Engineer: The target is the MmyB-like transcription regulator ligand binding domain-containing protein: MRPRPFPDDLVQAQQEWSHTYHRLAHRPDRTELRRRLNQLSTAVLFHPYWQEHGRTPAAWWELRSLGRGERSWR
The starting nanobody, numbered sequentially, is: DVQLQASGGGSVQAGGSLRLSCVASQNISRFFEVGWYRQVPGSQRERVALIIDDITAYAGSVEGRFTISRDNAKNSIYLQMNNLKPEDSAVYYCRAYSDYGYWGQGTQVTVSS

Structure prediction before any mutation:
């Protein structure tokens, strides 16, 4: 159970990952975007939240949806 | 039950390369998370590389040198290891997870300087 869905830093990392991914798709020659995407992938996948709460498919897809959305989730 | 068979380990000089393979007894597309871990005697098993969905992540010590991939058609998970260092010596285990986690038997990697 999660009264708040995720820690703020995890949500921010996922949102930045999604933004960086979109930018890299537009500018695939930008090595700094590729490097940043790799850093963000590690921050998301290895985040301590998962060790404390488990990484279920449902929780994973919920986080992913926040990274895609430009609107508030609720 | 799911069985995972890891292979491709061996001895190599520092700077060398190895490619590990892990073949699953069931279609690996059903697994939410796949990855490689490694263990040195006397230490805990540590994460090396993960694939979750279409996102990959690596331990900092292997970033830029190792590449994880999956091939659903061959029911396999791979770890390409380049520029190997003596510190990479360990038993490497593949893992697949959905509602339960399955481990391979492990394959020894030994890197000599």
């Amino acid at each position: 159970m999660r009264p708040r869905p995720f820690p703020d830093d995890l949500v921010q990392a996922q949102q930045e990952w999604s933004h960086t991914y979109h930018r890299l798709a537009h500018r695939p020659d930008r090595t700094e975007l590729r490097r940043r995407l790799n850093q963000l992938s590690t921050a998301v996948l290895f985040h301590p939240y998962w060790q404390e709460h488990g990484r279920t498919p449902a929780a994973w897809w919920e986080l992913r949806s926040l990274g895609r959305g430009e609107r508030s989730w609720r | 039950d799911v069985q995972l068979q890891a292979s491709g380990g061996g001895s190599v000089q520092a700077g060398g390369s190895l490619r590990l393979s892990c073949v699953a007894s069931q279609n690996i597309s059903r697994f939410f998370e796949v990855g490689w871990y490694r263990q040195v005697p006397g230490s805990q098993r540590e994460r090396v590389a993960l694939i979750i969905d279409d996102i990959t992540a690596y331990a900092g010590s292997v970033e830029g040198r190792f590449t994880i991939s999956r091939d659903n058609a061959k029911n396999s998970i791979y770890l390409q290891m380049n520029n190997l260092k003596p510190e990479d010596s360990a038993v490497y285990y593949c893992r697949a997870y959905s509602d339960y986690g399955y481990w391979g038997q492990g394959t020894q990697v030994t890197v000599s300087s």

Analyst: Every structure and binding effect here is computed, not measured.

Engineer: The first step is I55->T in the binder's CDR2, where isoleucine packs against target W17, S41, L45, W60 and R64. Is that favourable for binding?

Analyst: Unfavourable, by prediction, with no reliable pose. Threonine is smaller and polar, probably a poor match for this largely hydrophobic patch.

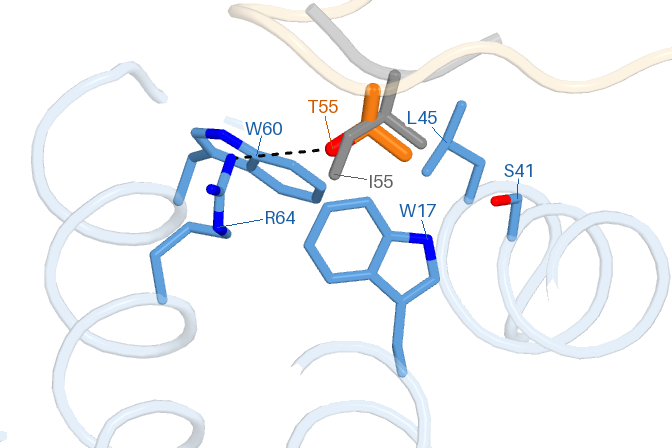
I55->T beside target W17, L45 and W60, with the old side chain gray, the new one orange and target residues blue. Each close-up shows one of several predicted models, with close polar atoms joined by dashes; some don't hold up in repeat predictions, and the text doesn't count them.

Engineer: Binder L50, in CDR2, rests on target F46. Does L50->W strengthen binding?

Analyst: No, predicted binding weakens. The pose is uncertain, but tryptophan may be too bulky here.

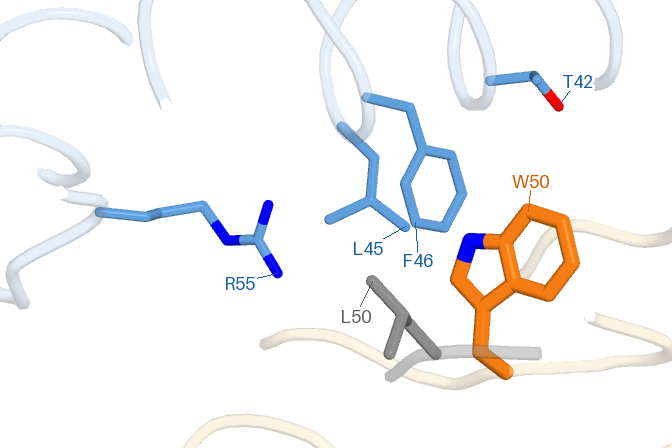
L50->W near target L45 and F46.

Engineer: Binder F32, in CDR1, touches target R55, P57 and W60. Does F32->Y with L50->Y, beside target F46, tighten or loosen binding?

Analyst: It loosens greatly in the prediction, leaving no trustworthy pose. Both add hydroxyls that could be costly to bury, though their effects can't be separated.

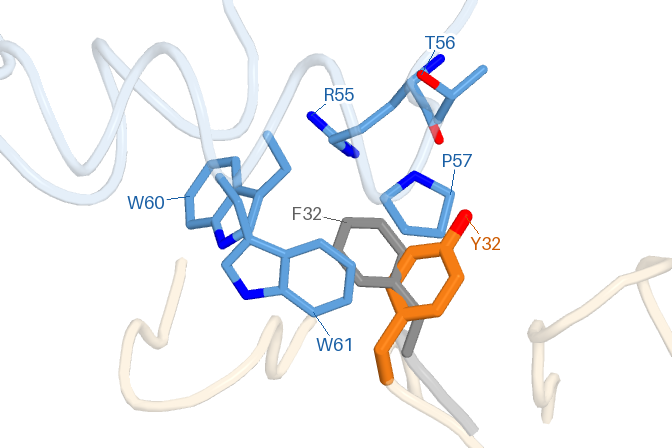
F32->Y, laid onto the earlier design's pose, near target R55, P57 and W60.

Engineer: In CDR2, I52 contacts target L45, R55 and W60, while D54 has no steady partner. Does I52->Y with D54->P hurt or help?

Analyst: It is predicted to hurt badly, and the placement is unresolved. Tyrosine might crowd the site, or proline might distort the loop.

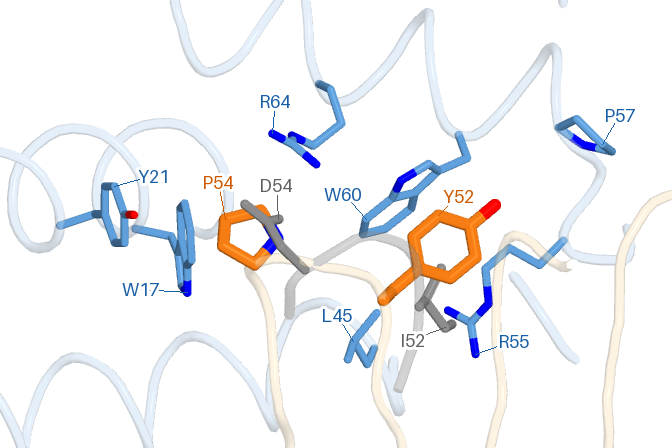
I52->Y and D54->P near target L45, R55 and W60.

Engineer: Take F32->M and I52->M, whose original residues both touch target R55 and W60. Stronger or weaker?

Analyst: About equal in the model, so neither is kept. M52 retains isoleucine's contacts, while M32 holds target P57 and W60 but loses R55. Binder I55 also loses target R64. Flexible, nonpolar methionine can plausibly adapt to both sites.

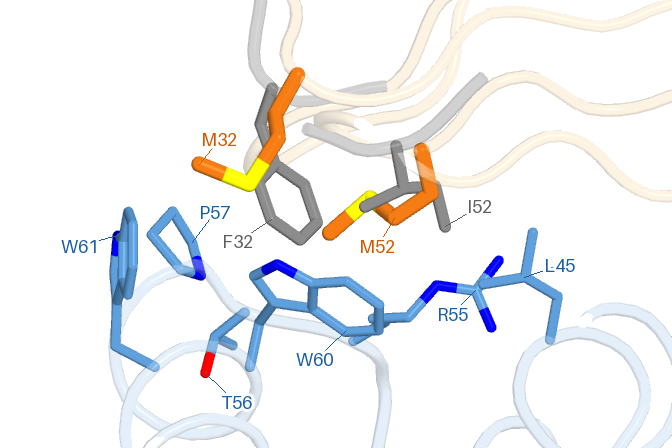
F32->M and I52->M near target L45, P57 and W60.

Engineer: Is F32->L, replacing the ring against target R55, P57 and W60, favourable?

Analyst: The prediction is unfavourable, without a dependable pose. Branched leucine may fit where phenylalanine sits less easily than methionine does.

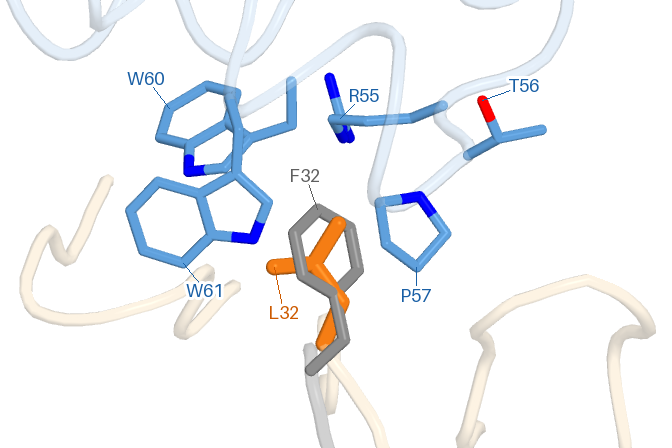
F32->L beside target R55, P57 and W60.

Engineer: In CDR2, A57 lies against target T42, L45 and F46, and I55 reaches W17 and W60. Does I55->W with A57->F strengthen binding?

Analyst: No, computed binding is weaker and the pose doubtful. Either large ring could hold the loop off the target's helices.

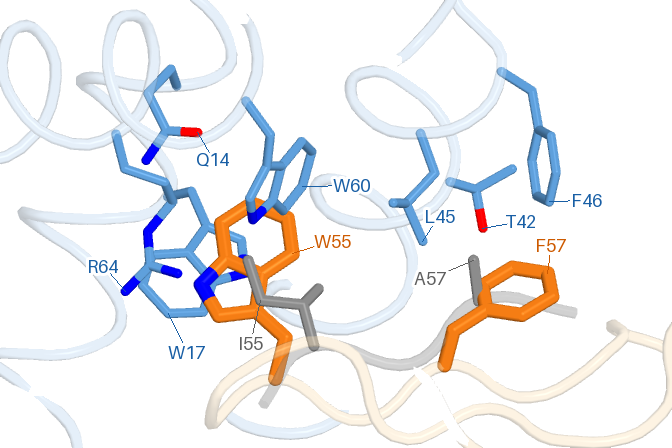
I55->W and A57->F near target W17, L45, F46 and W60.

Engineer: At those same positions, which share target L45, does I55->V with A57->Q tighten or loosen binding?

Analyst: The model has it much looser, with no settled pose. Valine may underfill its site, or glutamine may force a long polar group into a tight space.

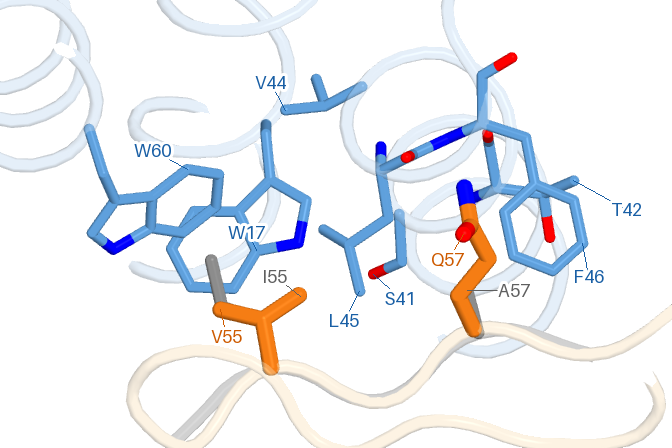
I55->V and A57->Q, laid onto the earlier design's pose, near target W17, L45 and F46.

Engineer: Does F32->Y alone, at the contact with target R55, P57 and W60, hurt or help?

Analyst: It is expected to hurt, though less than it does alongside L50->Y. The pose is unreliable, but the added hydroxyl seems unwelcome. The starting design remains the running best.

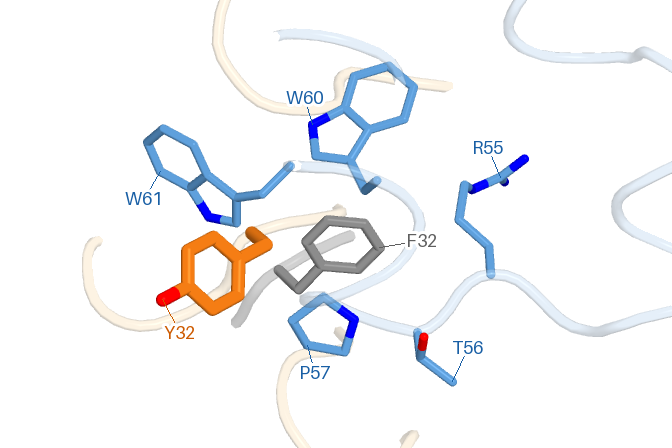
F32->Y near target R55, P57 and W60.

Engineer: In CDR3, Y97 only grazes target R55, and D99 has no steady contact. Is binding stronger or weaker with Y97->R and D99->T?

Analyst: Stronger by prediction, making this the running best. R97 hydrogen-bonds to the backbone of target R55, T99 has no steady partner, and binder D53 loses its salt bridge to target R64. The new bond may outweigh the nearby like charges, but neither mutation is isolated.

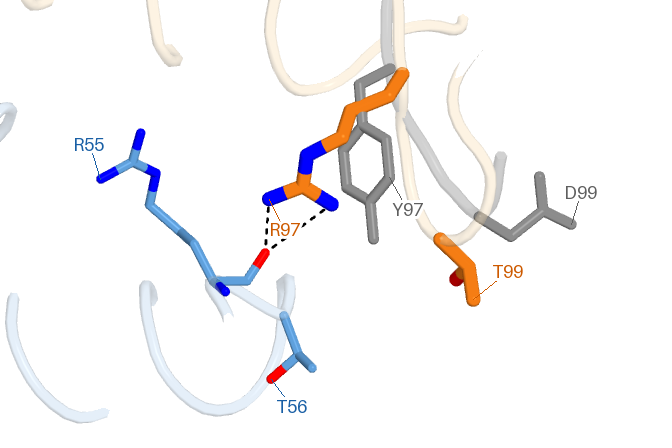
Y97->R and D99->T near target R55 and T56.

Engineer: Is I52->V, shortening the side chain against target L45, R55 and W60, favourable?

Analyst: Favourable in the model, and carried forward. Valine keeps those contacts, and binder D53 now packs against target W60. Removing a methyl group perhaps lets the loop settle closer.

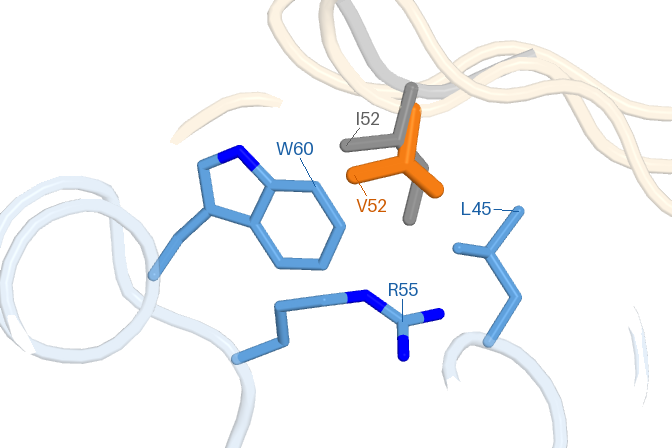
I52->V beside target L45, R55 and W60.

Engineer: Binder V52 and I55 both touch target L45 and W60. Does V52->W with I55->M strengthen binding?

Analyst: No, predicted binding falls sharply. W52 additionally reaches target W50, M55 trades target R64 for V44, and binder F32 loses target R55. Despite a new backbone hydrogen bond from binder T56 to target S41, the pair may spoil a close fit.

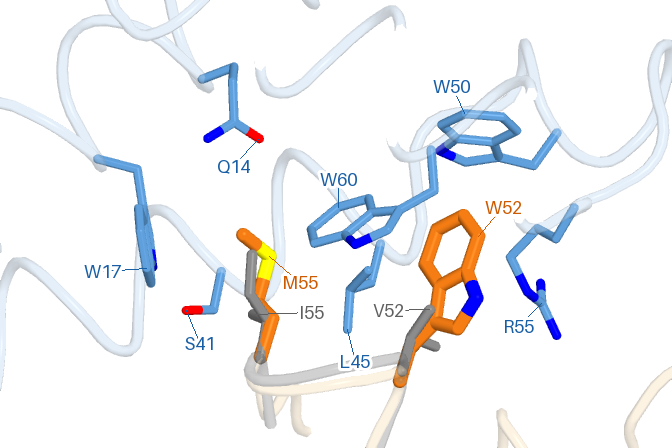
V52->W and I55->M near target W17, L45, W50 and W60.

Engineer: Binder D53, in CDR2, hydrogen-bonds to target W60 and packs against it. Does D53->Y tighten or loosen binding?

Analyst: Seemingly neither, by computation, so it is not kept. Tyrosine packs against W60 without the hydrogen bond, while binder F32 loses target R55 and W60. Ring packing may just offset those losses.

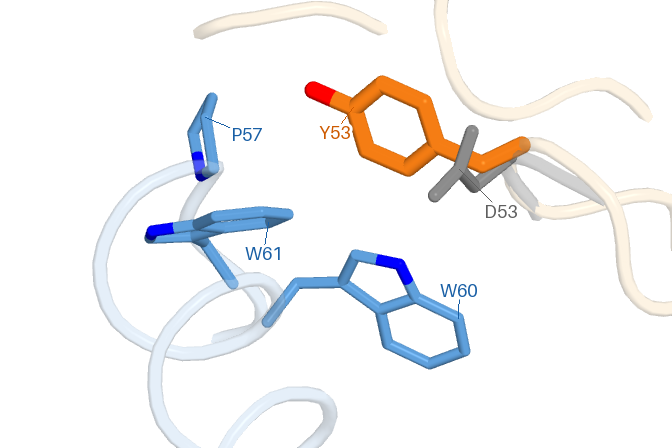
D53->Y near target P57, W60 and W61.

Engineer: Binder Y58, in CDR2, makes a backbone hydrogen bond to target T42. Does Y58->S hurt or help?

Analyst: It is predicted to help, and joins the running best. The bond survives and binder A59 gains target F46, although framework R47 nears the like-charged target R55. Shedding the ring may let this stretch lie closer.

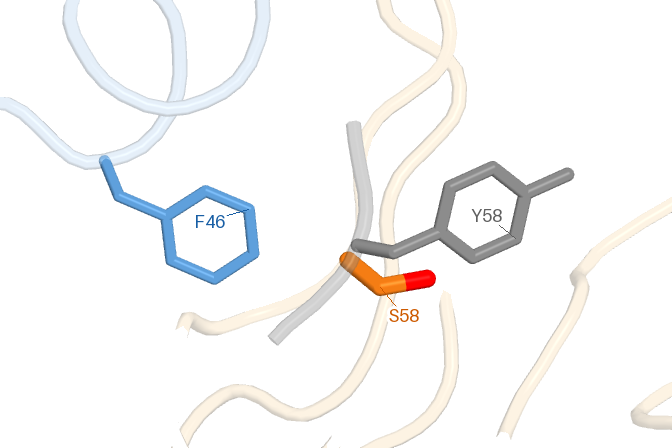
Y58->S near target F46.

Engineer: Try I55->F, in the patch of target W17, S41, L45, W60 and R64. Stronger or weaker?

Analyst: Weaker, as modelled. Phenylalanine keeps those partners and adds target V44, so the contacts don't explain the loss. Isoleucine's shape may simply fit better.

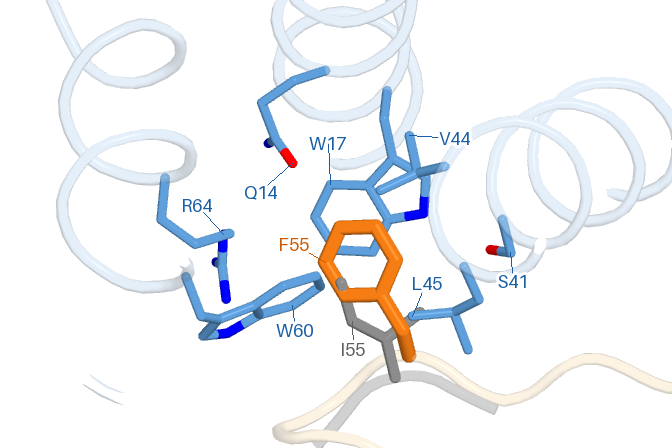
I55->F among target W17, V44, L45 and W60.

Engineer: Binder D53 now touches target W60 and W61, hydrogen-bonding to W60, while T56 brushes S41 and L45. Is D53->Y with T56->A favourable?

Analyst: Favourable by prediction, and both are kept. Y53 packs against both tryptophans and A56 remains marginal, while binder F32 loses target W60 and binder D54 loses a salt bridge to target R64. D53->Y looks neutral on the earlier design, so the gain may depend on T56->A or the intervening Y58->S.

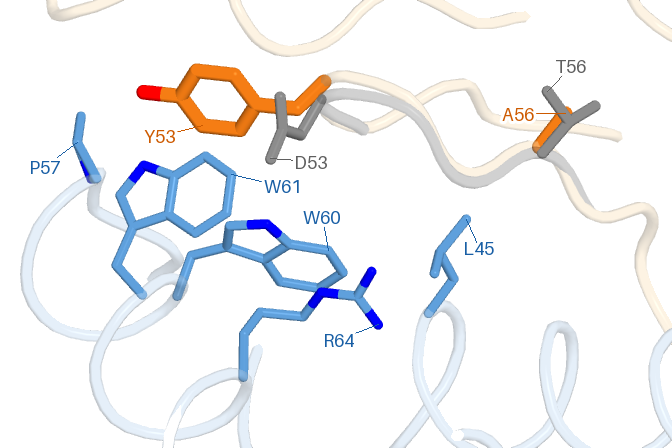
D53->Y and T56->A near target L45, W60 and W61.

Engineer: Binder S58 bonds through its backbone to target T42, and R97 bonds to the backbone of target R55. Does S58->L with R97->Q strengthen binding?

Analyst: No, it is computed to be far weaker, and both are dropped. Q97 has no steady contact, L58's backbone bond moves to target N38, and binder A57 and A59 leave target F46. Binder D54 gains target W60, W61 and R64, apparently too little to compensate for a shifted fit. Either mutation could be responsible.

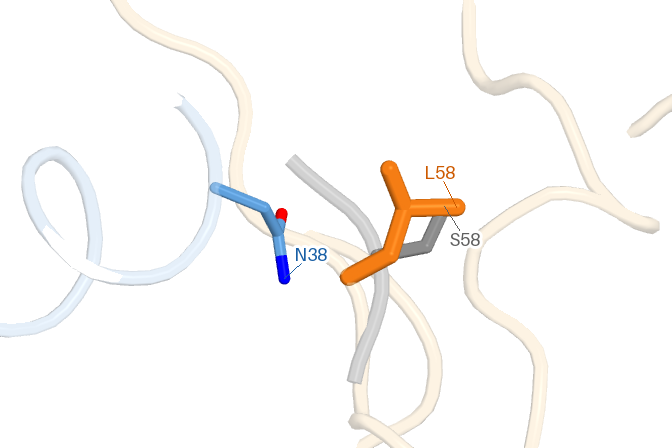
S58->L near target N38, with the old binder laid onto the new pose.

Engineer: Which design is best overall?

Analyst: The one carrying I52->V, D53->Y, T56->A, Y58->S, Y97->R and D99->T. It has a confidently modelled interface and far better predicted binding than the start: DVQLQASGGGSVQAGGSLRLSCVASQNISRFFEVGWYRQVPGSQRERVALIVYDIAASAGSVEGRFTISRDNAKNSIYLQMNNLKPEDSAVYYCRARSTYGYWGQGTQVTVSS

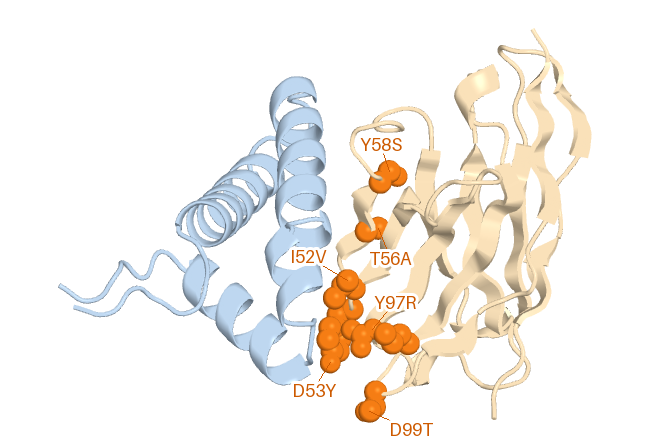
The whole final complex, with the target pale blue, the binder pale orange and side chains differing from the start as orange spheres.

Engineer: What does this target want from a binder?

Analyst: The predictions favour closely fitted nonpolar side chains on its helices: binder I55 against target W17, L45 and W60, compact V52 against L45 and W60, and L50, A57 and A59 against F46. Small S58 suits the backbone bond to target T42, and aromatic Y53 can lie against target W60 and W61.

Around target R55, they favour binder F32 for packing, E33 for a salt bridge and R97 for a backbone hydrogen bond, though E33 is never varied and position 97 never changes alone.

They argue against tyrosine or leucine at binder position 32, threonine or phenylalanine at 55, and large rings at 50. Bulk at 52 and 57 is also suspect, on evidence from paired mutations only. Fit appears to matter more than touching extra target residues.